# Tuning an antibody Fv against a cupin domain-containing protein

The target is a cupin domain-containing protein from Enterobacterales: MWQDPETGYLRRHVSPGEMPVDLVSVELPANTAVPMPAISYVSRRQLIWVIEGTLTFEAGTSTYEMAAGDCLELGDPADCVFRNKTTQGCRYAVIVLRPA

The starting Fv, with each chain numbered sequentially: VH: QVQLLESGAVLARPGTSVKISCKASGFTFTKSAMHWVKQRPGQGLEWIGGNNPYDDETMYDPKFQGRVTITADTSTSTVFMELSSLRSEDTAVYYCARFKRSKFDYWGQGTLVTVSS VL: DIQMTQSPSSLSASVGDRVTITCKASQDISDILSWYQQKPEKAPKSLIYYADNLEDGVPSRFSGSGSGTDYTLTISSLQPEDFATYYCLQGFSSSRTFGGGTKVEIK

All structures and binding outcomes here are computed predictions, with no experiment behind them.

## Trial 1

VH K31E, R101G and S102A come with VL I32F. VH K31 grazes target P5, while VH R101 and S102 make backbone hydrogen bonds with target E6. VH R101 also bonds to target T32, and VL I32 rests against target A33 and P35.

This variant is predicted to bind far worse than the start. No reliable pose emerges; added flexibility in CDR-H3 is one possible cause.

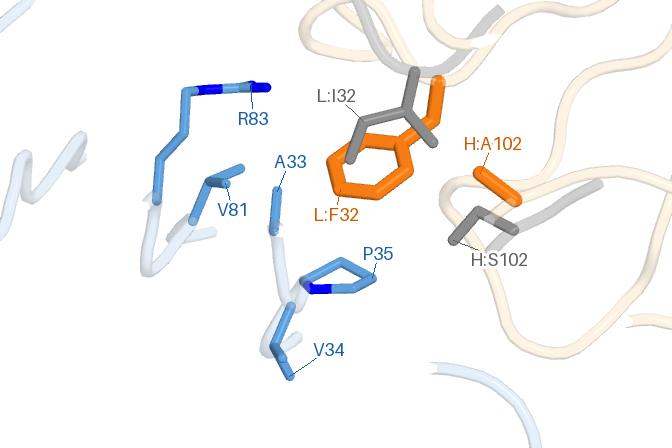
VL I32F and VH S102A, with old side chains gray, new ones orange, and target residues including A33 and P35 blue. Each close-up shows one of several predicted models, with close polar atoms joined by dashes; a bond that most other predictions lack is treated as absent in the text.

## Trial 2

VH T30S removes a methyl group from a CDR-H1 residue with no steady target contact.

Modelled binding rises, and this becomes the current lead. The serine makes no steady contact either, so the benefit is probably indirect.

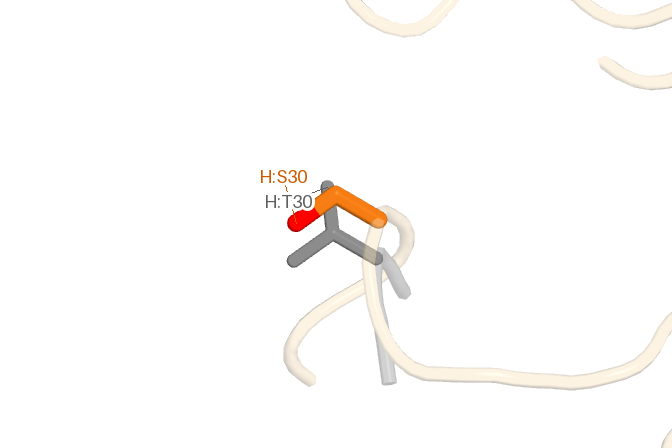
VH T30S, with no target residue close enough to draw.

## Trial 3

VL N53Q lengthens a CDR-L2 side chain that hydrogen-bonds to target N31.

Predicted binding is essentially unaffected, and the substitution is not kept. Glutamine only brushes target N31, suggesting that this hydrogen bond contributes little.

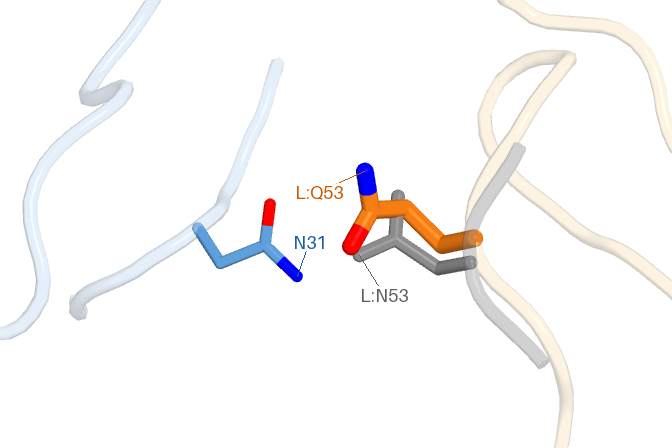
VL N53Q beside target N31.

## Trial 4

VH H35R and R101V join VL I32L and R96P. Target E6 hydrogen-bonds to VH H35 and forms a salt bridge with VL R96. VH R101 bonds to target P5, E6, A30 and T32; VL I32 touches target A33 and P35.

The set is predicted to be strongly unfavorable. Its placement is uncertain, plausibly because the target glutamate loses its usual partners.

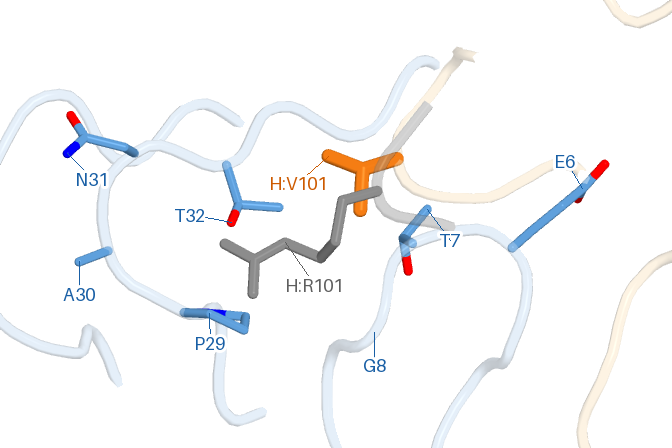
VH R101V near target E6, A30 and T32.

## Trial 5

VH Y54I and R101S accompany VL S30Q and I32V. Besides the VH R101 and VL I32 contacts above, VH Y54 lies against target W2, Q3 and D4, and VL S30 hydrogen-bonds to target E58 and, through its backbone, target R83.

Computed affinity is far lower than the current lead's, with no dependable pose. Three side chains shrink, which may leave gaps.

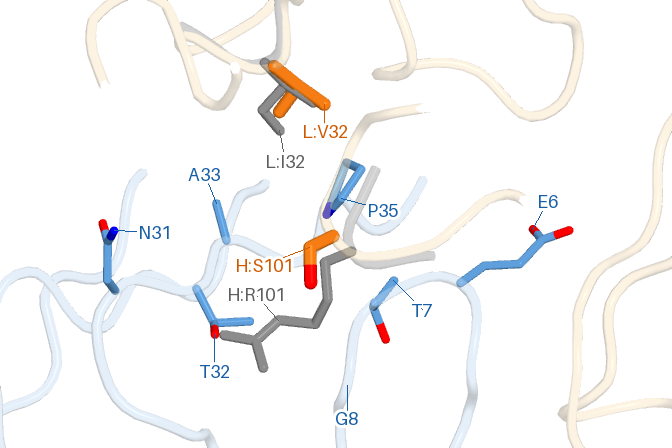
VH R101S and VL I32V overlaid on the earlier pose, near target E6, T32 and P35.

## Trial 6

VL S30N alone replaces the CDR-L1 serine that bonds to target E58 and R83.

The predicted outcome is a steep decline. The new contacts are unresolved, but a larger amide may not fit where the short hydroxyl does.

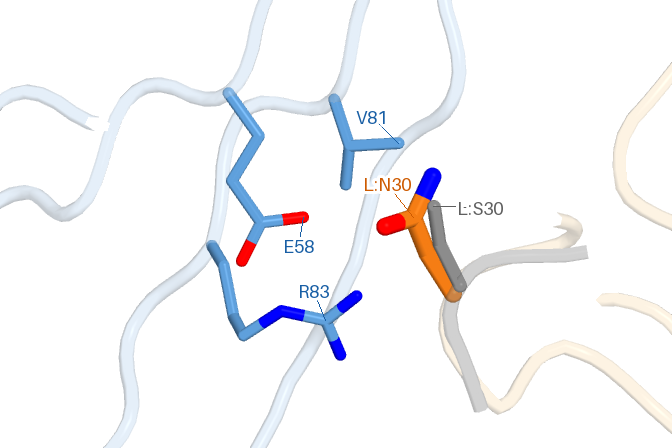
VL S30N with target E58, V81 and R83.

## Trial 7

VL S30N returns with VL Y50F, F92Y and R96L. VL Y50 lies along target N31, T32 and A33, bonding to the last one's backbone. VL F92 touches target P35 and V81, and VL R96 pairs with target E6.

This variant is expected to bind far worse and cannot be placed reliably. VL S30N is damaging alone, so the cost of the others is unknown.

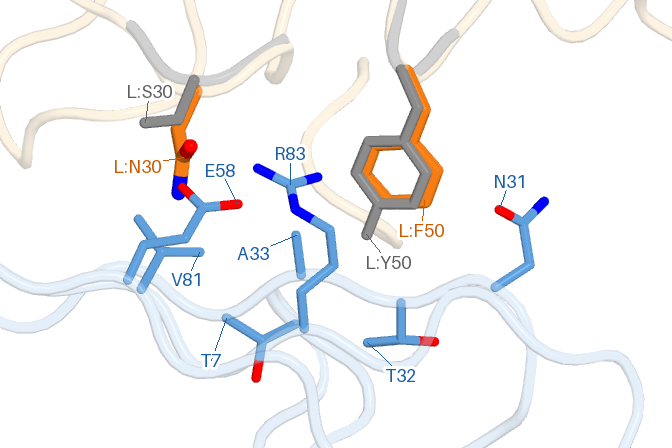
VL Y50F and S30N overlaid on the earlier pose, near target N31, A33, E58 and R83.

## Trial 8

VH Y54W enlarges the CDR-H2 ring lying against target W2, Q3 and D4.

Modelled binding drops sharply, leaving no trustworthy pose. Both residues are aromatic, but the indole may be too bulky here.

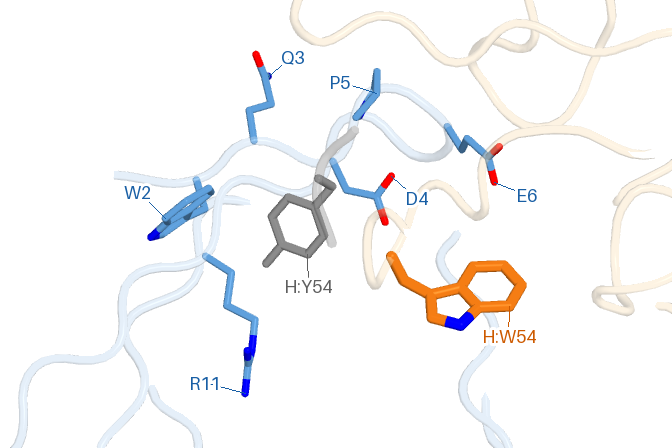
VH Y54W overlaid on the earlier pose, near target W2, Q3 and D4.

## Trial 9

VH P53R, R101E and S102A come with VL I32V. VH P53 sits against target P5, VH R101 and S102 hold the backbone of target E6, and VL I32 covers target A33 and P35.

Predicted binding is greatly diminished, and the geometry is unresolved. Reversing the charge at VH 101 could repel target E6.

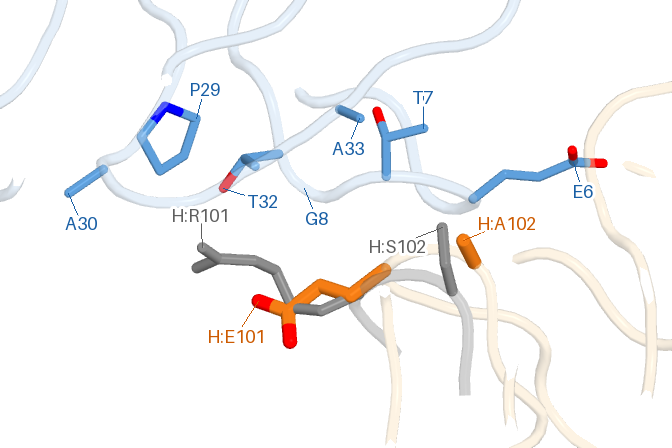
VH R101E and S102A near target E6, T7 and T32.

## Trial 10

VH K31H changes a CDR-H1 lysine that only skims target P5.

The substitution is predicted to be strongly unfavorable, with no reliable pose. So slight a contact does not explain this, though losing positive charge near an acidic stretch of the target might matter.

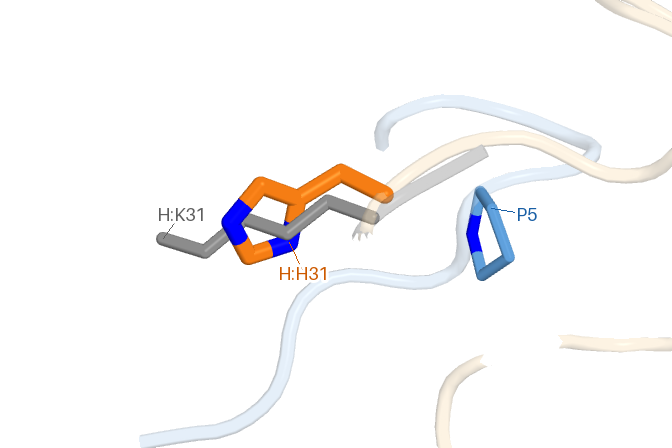
VH K31H beside target P5.

## Trial 11

VH S32N and Y54F join VL S30A and Y50E. VH S32 grazes target P5, and VH Y54 touches target W2 through D4. VL S30 bonds to target E58 and R83, and VL Y50 covers target N31 through A33.

Computed affinity is far lower, and the placement is uncertain. Losing the ring at VL 50 or the hydroxyl at VL 30 could contribute.

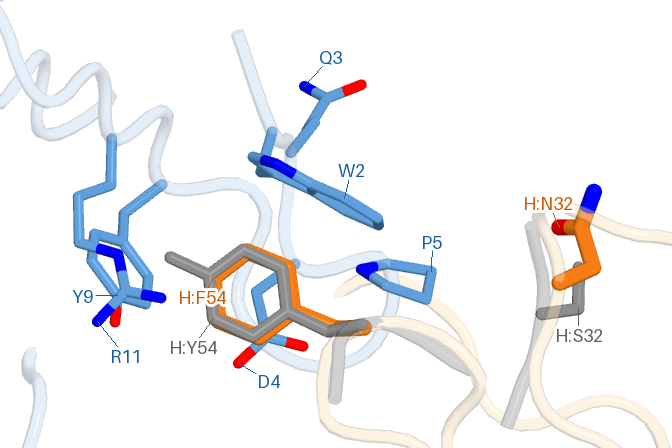
VH Y54F and S32N near target W2, D4 and P5.

## Trial 12

VH N51Y, N52D and F99Q accompany VL I32Y. All three VH residues touch target E6, VH N51 only faintly. VH N52 also meets target P5 and bonds to target D4; VL I32 contacts target A33 and P35.

The modelled result is a large decline, with no clear pose. An aspartate beside target D4 and E6 may be repelled, and the tyrosines may crowd the interface.

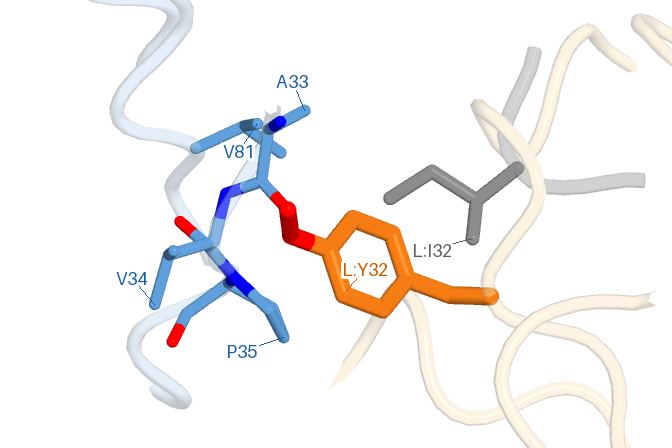
VL I32Y near target A33, P35 and V81.

## Trial 13

VH K31L, N52Y and Y54Q come with VL Y49I. The three VH residues line target W2 through E6, while VL Y49, in the framework, just reaches target N31.

This variant is predicted to bind far worse. Its contacts cannot be resolved, but a reshaped CDR-H2 may no longer match the target around D4.

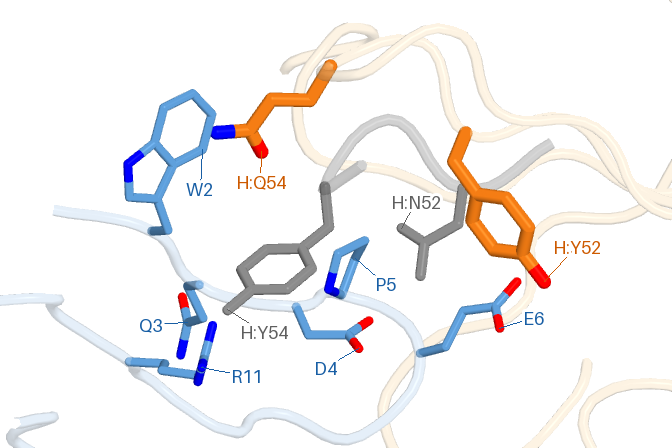
VH Y54Q and N52Y overlaid on the earlier pose, near target W2 through E6.

## Trial 14

VH A33R and K100H join VL Y50T and F92L. VH A33 sits against target E6, and VH K100 brushes target P5 and E6. VL Y50 covers target N31 through A33, and VL F92 meets target P35 and V81.

Modelled binding falls steeply, without a dependable pose. Arginine may overfill the alanine's space, and two aromatic surfaces also disappear.

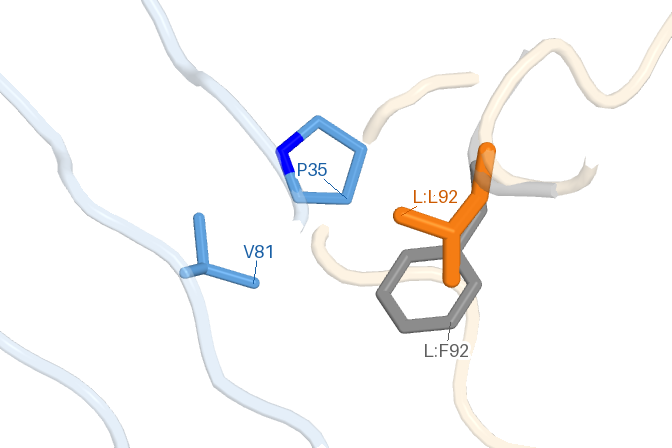
VL F92L overlaid on the earlier pose, near target P35 and V81.

## Trial 15

VH K100L, R101K and S102G accompany VL F92Y. In CDR-H3, VH K100 brushes target P5 and E6, VH R101 bonds to target P5, E6, A30 and T32, and VH S102 bonds to target E6. VL F92 touches target P35 and V81.

Predicted binding is enhanced, and all four substitutions enter the current lead. VH L100 packs against target T7. VH K101 keeps the bonds to target E6, A30 and T32, VH G102 only grazes target E6, and VL Y92 retains target P35. Elsewhere, VH N52 loses its hold on target D4 and E6, and VH Y54 leaves target Q3.

Leucine's nonpolar packing may offset these losses while lysine preserves the charge at VH 101, but no substitution can be credited alone.

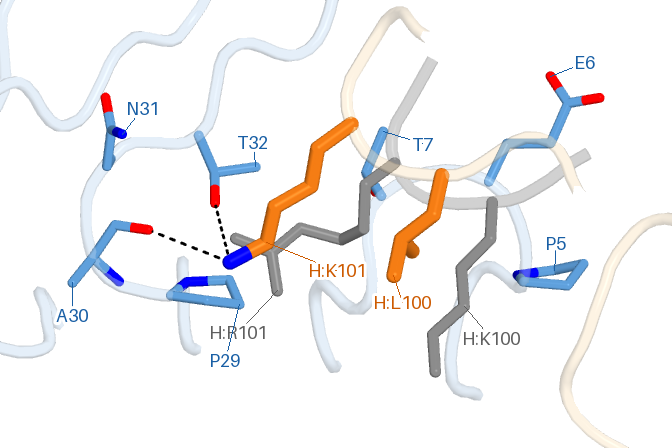
VH R101K and K100L near target E6, T7, A30 and T32.

## Trial 16

VH K103R exchanges one positive side chain for another at a CDR-H3 position without steady target contact.

The substitution is predicted to be favorable and is kept. Arginine makes no steady contact either, but VH K101 gains a hydrogen bond to the backbone of target N31, suggesting a subtle repositioning of the loop.

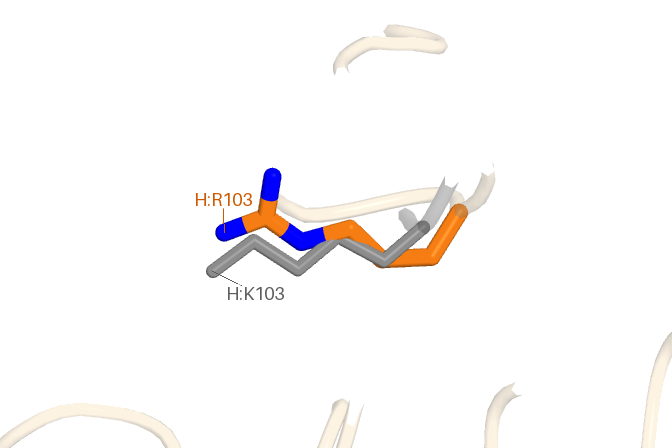
VH K103R, with no target residue close enough to draw.

## What this target wants

The best design carries VH T30S, K100L, R101K, S102G and K103R with VL F92Y. It has a confidently modelled interface and is predicted to bind far better than the start.

Final sequence: VH: QVQLLESGAVLARPGTSVKISCKASGFTFSKSAMHWVKQRPGQGLEWIGGNNPYDDETMYDPKFQGRVTITADTSTSTVFMELSSLRSEDTAVYYCARFLKGRFDYWGQGTLVTVSS VL: DIQMTQSPSSLSASVGDRVTITCKASQDISDILSWYQQKPEKAPKSLIYYADNLEDGVPSRFSGSGSGTDYTLTISSLQPEDFATYYCLQGYSSSRTFGGGTKVEIK

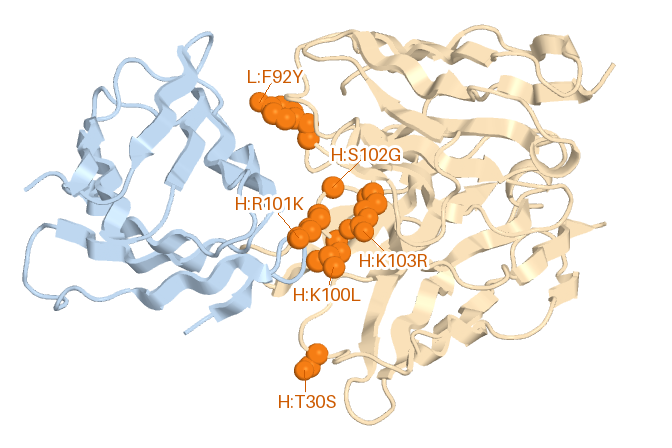
The final complex, with the target pale blue, the binder pale orange and side chains that differ from the start as orange spheres.

The predictions favor a binder that surrounds target E6. A positive VL R96 supplies the salt bridge, VH H35 a hydrogen bond, and compact VH A33 and P53 and aromatic VH F99 the packing. VH 101 bonds to the backbone of target E6 and appears to suit lysine or arginine, with nonpolar VH L100 beside it on target T7.

Along target N31 through P35, the favored design has tyrosine at VL 50, isoleucine at VL 32 and an aromatic ring at VL 92. The preferences in both patches are inferred from contacts and combined substitutions, so they remain tentative.

Single substitutions give firmer guidance. The predictions favor keeping VL S30 over asparagine, VH Y54 over tryptophan and VH K31 over histidine, while VL 53 accepts either amide. They reward the conservative VH T30S and K103R, just outside the contact surface. Less directly, they argue against adding negative charge near target D4 and E6, crowding the glutamate or removing its polar partners.